The target is a nitroreductase from Actinomycetes.

Target sequence: MTEFNHRVITEFRANNGRAGAWGTHLVLIHHRGVRSNTARINPAMSLREGDAWLVVGSAMGAPRDPAWVVNLRAHPDIDIEAVVGGHLATIPVRATELTGDQRDTAFGRFVKIALAFASYQAKAGRTLPVIRFDPATS

Starting binder sequence: MLPRVFKNFGESLEVESENYNIVARKVEDGYAVGIDPYPYSPDDEDDPVDFAPPTLTVPKEDVDAFLEILREILPDDMYDAVREMFKFLEEL

A model of the two together, with the target as the first chain:
Amino acid sequence: MTEFNHRVITEFRANNGRAGAWGTHLVLIHHRGVRSNTARINPAMSLREGDAWLVVGSAMGAPRDPAWVVNLRAHPDIDIEAVVGGHLATIPVRATELTGDQRDTAFGRFVKIALAFASYQAKAGRTLPVIRFDPATS
Amino acid sequence: MLPRVFKNFGESLEVESENYNIVARKVEDGYAVGIDPYPYSPDDEDDPVDFAPPTLTVPKEDVDAFLEILREILPDDMYDAVREMFKFLEEL
């Protein structure tokens, strides 16, 4: 885990899901290695869509999808830490990768709140994946 | 690496350096600005940063004051590049 991600996770947990300039626009993604099954946690910027959350696998414009995206494709039933009703909670969710027009519309929302996502998309040489987390309900 | 001003897709300009990335675009009554103090590193490929700085809105009349704030927190070469970026944006 990078020192920056570690500091963000620590701040997020200590401040009821708030972290610096991002406020509550972060979630913590609990994911598992495809083959190793090793538990990992990564922070990601998030937007709400009804009862769901959207995240982008931007890796700040890196040429490959981040490991947590690859892991979610293999293990889509995971937990996230997110603010719900003003309180930090751990929420079981199912990850779905958006495609086509749904992906493009969702990505446009991220660009509106954080202009750098347009730069990341331009640099990456890949379509940045957008993942939707739907709460797991019975 | 020395800071560079370059055009980004979507008609934004970016100052990229080793320690900071600052992206800006001209908007109706000023500028939309993103400040990223933790630019991408290839060594972090397995554990990358997956979020971006929130956009700040800087009205046209506030640009000089905004630049003075940046002068106090940025290295001189980075500040000079950011000033150049705003000069290019105003000329668009």

All structures and outcomes described here are model predictions, and none has been tested by experiment.

The first trial replaced E with L at position 45 of the binder, a loop residue that formed a salt bridge with the target's R64. Predicted affinity stayed about the same, and the starting design was retained. L45 packed against the target's R64 and P66 and made a backbone hydrogen bond with A67, which may have offset the lost charge pair.

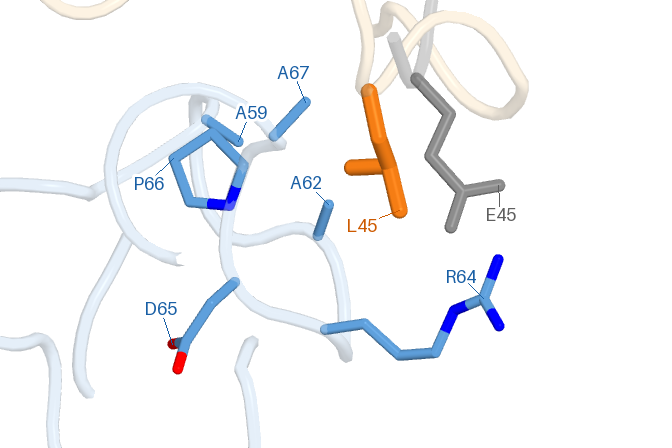
E to L at position 45 beside the target's R64, P66 and A67, with the old side chain in gray, the new one in orange and target residues in blue. These views use one predicted model apiece and draw its polar contacts as dashes; the text follows the consensus of the predictions, so the two can differ.

The second trial combined two loop replacements, P to Y at position 39 and P to R at position 48. P39 had grazed the target's M60, while P48 lay against A59 and P66 and hydrogen-bonded through its backbone to N5. The variant's predicted binding was level with that of the starting design, which stayed in place. Y39 packed on the target's F4 and M60, and R48 on A59 and A62, but the bonds from the binder's P48 and D47 to N5 disappeared. Gains and losses may have cancelled.

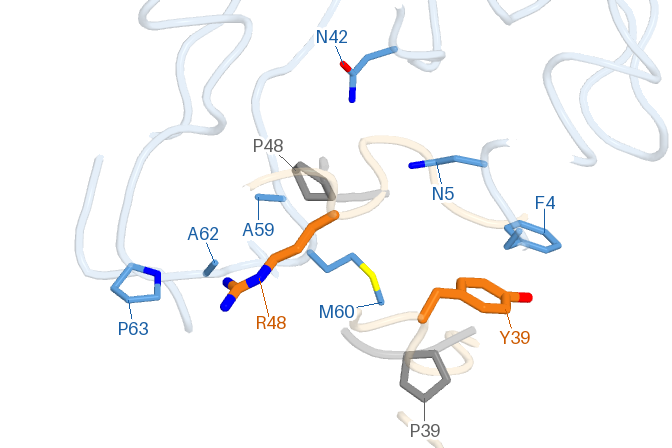
P to R at position 48 and P to Y at position 39, with the target's F4, N5, A59, M60 and A62.

The third trial changed Y to L at position 38, a loop site in only faint contact with the target's M60. This was a predicted loss for binding and was dropped. The variant could not be placed reliably on the target. So faint a contact does not explain the result, though the ring may have supported the binder's own loop.

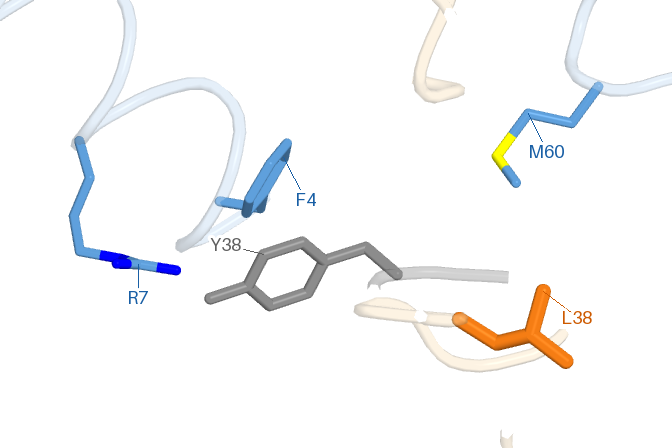
Y to L at position 38, near the target's F4, R7 and M60.

In the fourth trial, F to E at position 9 removed a loop ring that rested on the target's A122. The modelled hold on the target was essentially unchanged, and the replacement was not kept. E9 found no lasting partner, suggesting that the original contact contributed little at this stage.

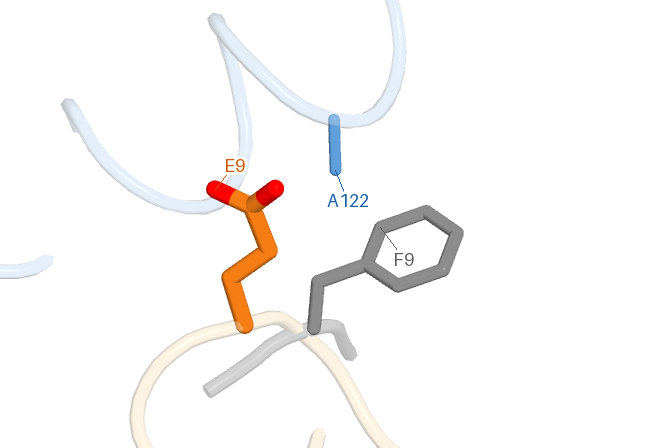
F to E at position 9, near the target's A122.

The fifth trial made three replacements: A to G at position 24, R to E at position 25 and P to A at position 54. On the binder's third strand, A24 had brushed the target's L115 and R25 had packed against it, while P54, in a loop, lay on A21 and W22. Next to the starting design, the variant was predicted to bind worse and was discarded. No dependable bound arrangement emerged. Added backbone flexibility or the charge reversal could have been responsible, but the effects cannot be separated.

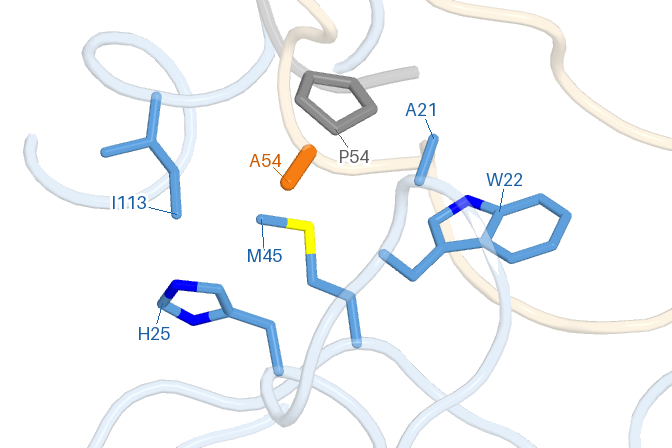
P to A at position 54, with the target's A21, W22, M45 and I113.

The sixth trial, E to L at position 16, altered a second-strand residue that formed a salt bridge with the target's K123. It left predicted affinity much as it was and was not adopted. L16 scarcely reached the lysine. The bridge was perhaps dispensable because the binder's E14 also paired with K123.

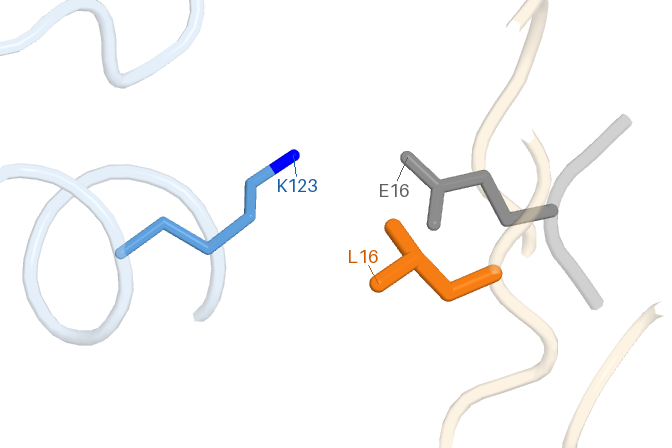
E to L at position 16, beside the target's K123.

The seventh trial brought together D to E at position 36, V to I at position 49 and P to M at position 53. D36, on the fourth strand, had hydrogen-bonded to the target's Y120. In the loop that followed, V49 packed on the target's F4 and M60, and P53 lightly touched W22, A114 and Y120. The variant ranked higher in predicted binding and became the best design so far.

E36 now lay against the target's A116, and M53 against W22. I49 kept both packing partners and added a backbone hydrogen bond with M60. Larger side chains probably filled the interface more completely, although no single replacement can take the credit.

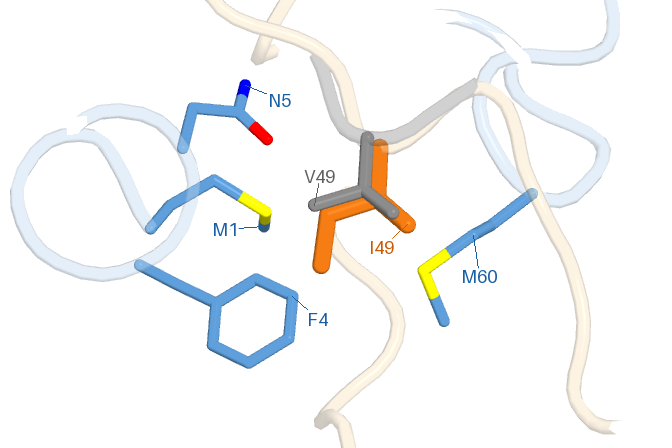
V to I at position 49, with the target's F4, N5 and M60.

The eighth trial changed A to G at position 52, where the loop packed on the target's F117 and its backbone hydrogen-bonded to W22. The replacement was a heavy predicted loss for binding and was rejected. The model gave no trustworthy placement. Glycine lacks the methyl group and frees the backbone, so it may have cost both packing and loop shape.

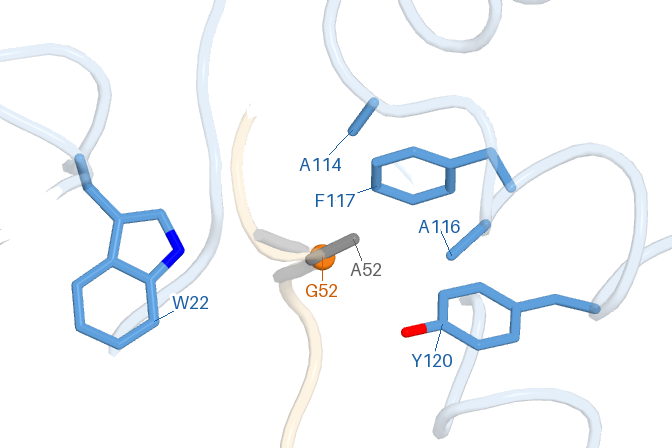
A to G at position 52, with the target's W22, F117 and Y120.

The ninth trial made the replacement F to Y at position 51, whose ring sat in a hydrophobic pocket formed by the target's F4, V8, W22, L26, P43 and M45. The predicted hold tightened, and this variant became the best design so far. Y51 kept most of that packing and added a hydrogen bond to the target's N5. A hydroxyl is costly to bury without a partner, and here the pocket appears to have supplied one.

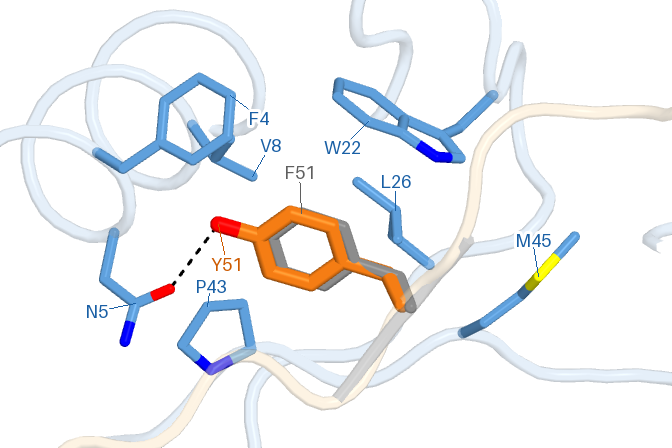
F to Y at position 51, among the target's F4, N5, V8, W22, L26, P43 and M45.

The tenth trial paired N to E at position 8 with A to H at position 32. N8, in a loop, had packed on the target's S119, and A32, on the fourth strand, had just reached L115. Compared with the best design so far, the variant was expected to bind better, and both replacements were carried forward. H32 remained marginal, E8 lay against the target's Q121, and the binder's F6 settled onto A118, S119 and A122 as its F9 left A122. A better fit along this target helix may explain the gain, but neither replacement was tried alone.

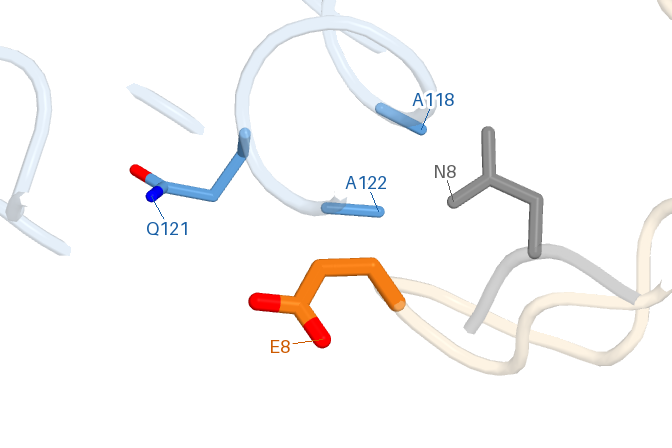
N to E at position 8, with the old binder laid onto the new pose, beside the target's A118, Q121 and A122.

The eleventh trial changed P to I at position 48, Y to M at position 51 and T to R at position 55. P48 had contacted the target's N5, A59 and P66, Y51 had filled the pocket and bonded to N5, and T55 had bonded to the backbone of I113 and L115. Predicted affinity weakened, so none was kept. I48 preserved the proline's contacts, and R55 exchanged the bond to L115 for one to the backbone of K112. M51 still occupied the pocket, but both it and the binder's D47 lacked the earlier bonds to N5. Those losses are a plausible cause, though not an isolated one.

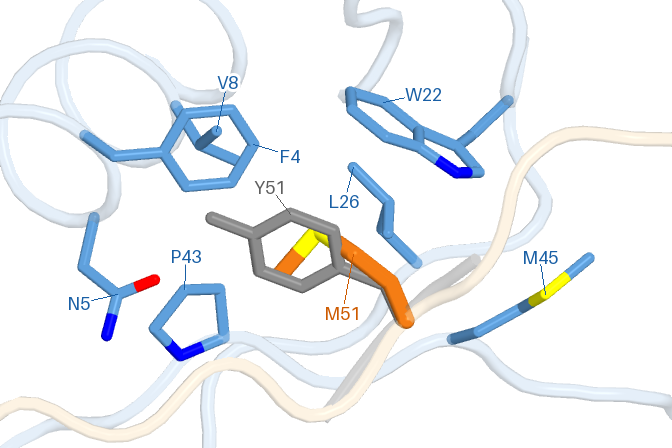
Y to M at position 51, among the target's F4, N5, V8, W22, L26, P43 and M45.

The twelfth trial replaced A with P at position 52, the residue lying on the target's F117 and bonded to W22. The variant fell far below the best design so far in predicted binding and was set aside. P52 kept those contacts and added packing on the target's A114, A116 and Y120, so its own contacts do not explain the fall. Elsewhere, the binder's E8, P42 and E45 lost packing, and its R4 came near the like-charged K123 of the target. Together with the glycine result, this suggests that the loop needed alanine's particular size and backbone geometry.

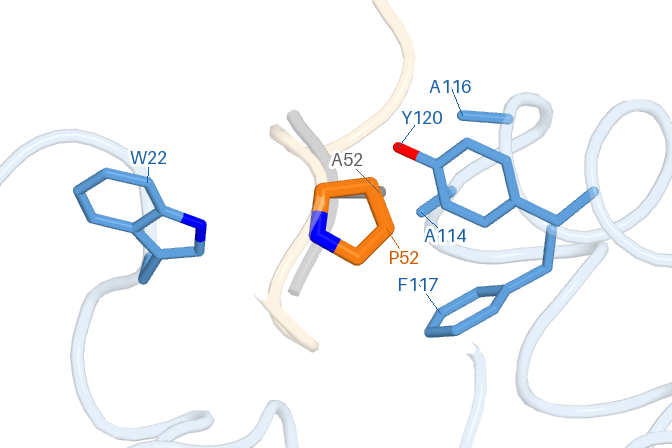
A to P at position 52, with the target's W22, A114, A116, F117 and Y120.

The thirteenth trial changed I to L at position 49, which packed on the target's F4 and M60 and shared a backbone hydrogen bond with M60. This counted as a large predicted loss for binding, and isoleucine stayed. The variant had no well-defined position on the target. Valine and isoleucine both branch next to the backbone, whereas leucine branches farther out, so shape probably mattered more than hydrophobicity alone.

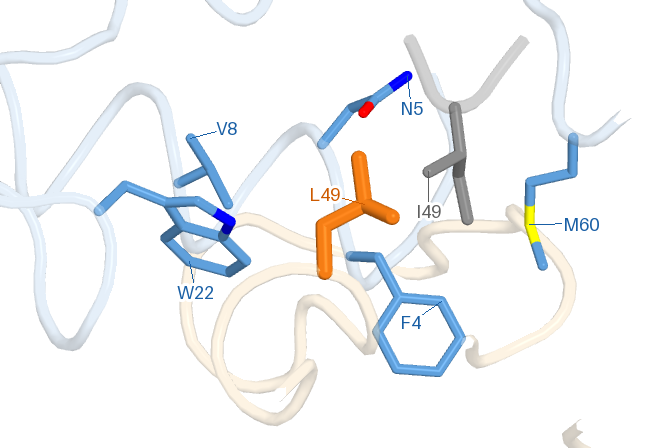
I to L at position 49, with the variant laid onto the earlier design's pose, near the target's F4, V8, W22 and M60.

In the fourteenth trial, E to S at position 36 shortened the side chain that lay against the target's A116. The computed hold loosened, and glutamate was retained. S36 hydrogen-bonded to the target's Y120, as the original aspartate had, while the binder's P42 lost its packing on M60. Reaching A116 seems to have been worth more than bonding to Y120, although the loss of charge may also have mattered.

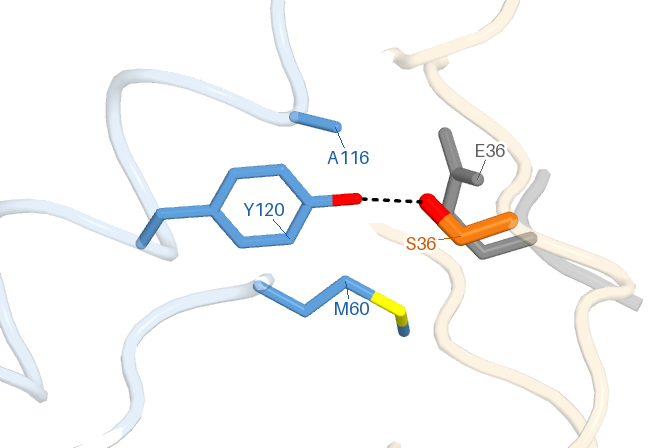
E to S at position 36, with the target's M60, A116 and Y120.

The fifteenth trial changed T to S at position 55, a loop residue hydrogen-bonded to the backbone of the target's I113 and L115. The variant was predicted to bind about as well as the best design so far, which was kept. S55 preserved both bonds, suggesting that the backbone and hydroxyl did the work and threonine's methyl group added little.

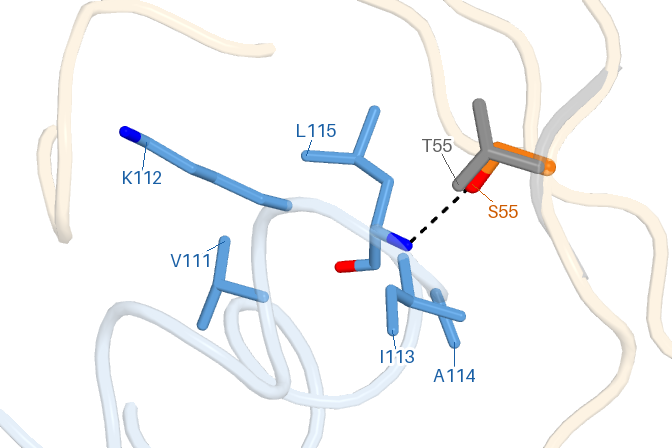
T to S at position 55, with the target's K112, I113, A114 and L115.

The sixteenth trial replaced P with W at position 54, where the loop rested on the target's A21. Predicted affinity dropped sharply, and the replacement was discarded. No reliable complex was obtained. Tryptophan may have been too bulky, and it also removed proline's restraint on the backbone, as had alanine in the fifth trial.

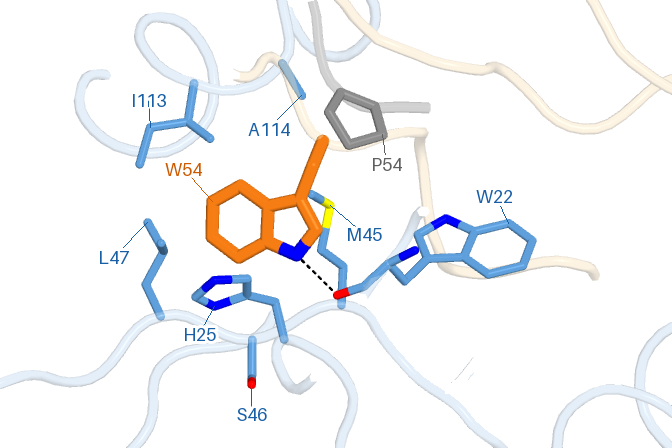
P to W at position 54, with the target's W22, H25, M45 and I113.

The seventeenth trial changed N to L at position 21, a third-strand site that only skimmed the target's S119 and K123. In predicted binding the variant ranked above the best design so far, and it was adopted. L21 lay loosely near the target's A116, S119, Y120 and K123. Leucine may have suited the nonpolar parts of this helix or steadied the binder's strand, but such light contacts do not settle the reason.

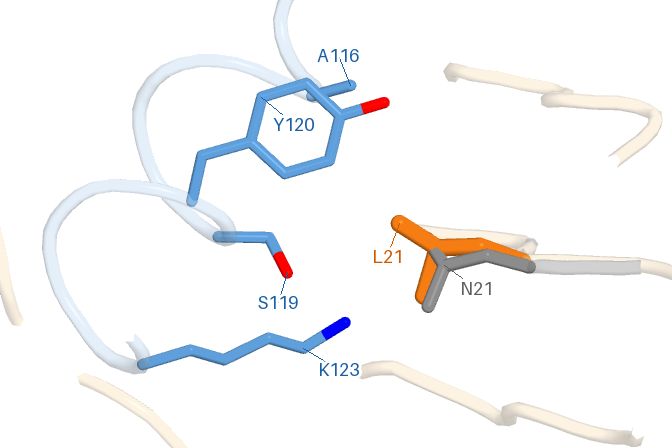
N to L at position 21, with the target's A116, S119, Y120 and K123.

This last variant was the best overall and was predicted to bind far better than the starting design. It carried the replacements E8, L21, H32, E36, I49, Y51 and M53.

Final binder sequence: MLPRVFKEFGESLEVESENYLIVARKVEDGYHVGIEPYPYSPDDEDDPIDYAMPTLTVPKEDVDAFLEILREILPDDMYDAVREMFKFLEEL

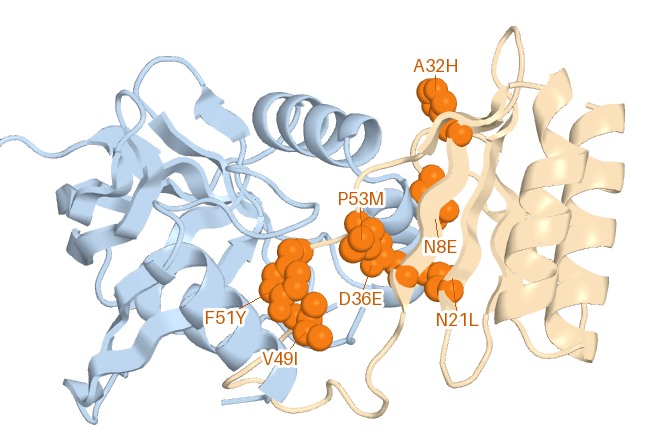
The whole final complex, with the target in pale blue, the binder in pale orange and the side chains that differ from the start as orange spheres.

The predictions favor an interface carried by the binder's loop from position 45 to 55. They favor a β-branched hydrophobic residue at 49 against the target's F4 and M60, tyrosine at 51 to fill the pocket and bond to N5, alanine at 52 against F117, and proline at 54 beside A21. At 55, either threonine or serine served to bond to the target's backbone. The binder's D47 anchored the loop to the target's T2 and N5, and its D50 to M45, S58, A59 and W68, though neither aspartate was varied.

Along the target helix from L115 to K123, the predictions favor glutamate over serine at binder position 36 and leucine over asparagine at 21. The salt bridges from positions 16 and 45 could each be given up at little predicted cost. The replacements to avoid are leucine at 38 or 49, glycine or proline at 52, and tryptophan at 54, which suggests that this target rewards a precisely shaped loop more than added bulk or extra contacts.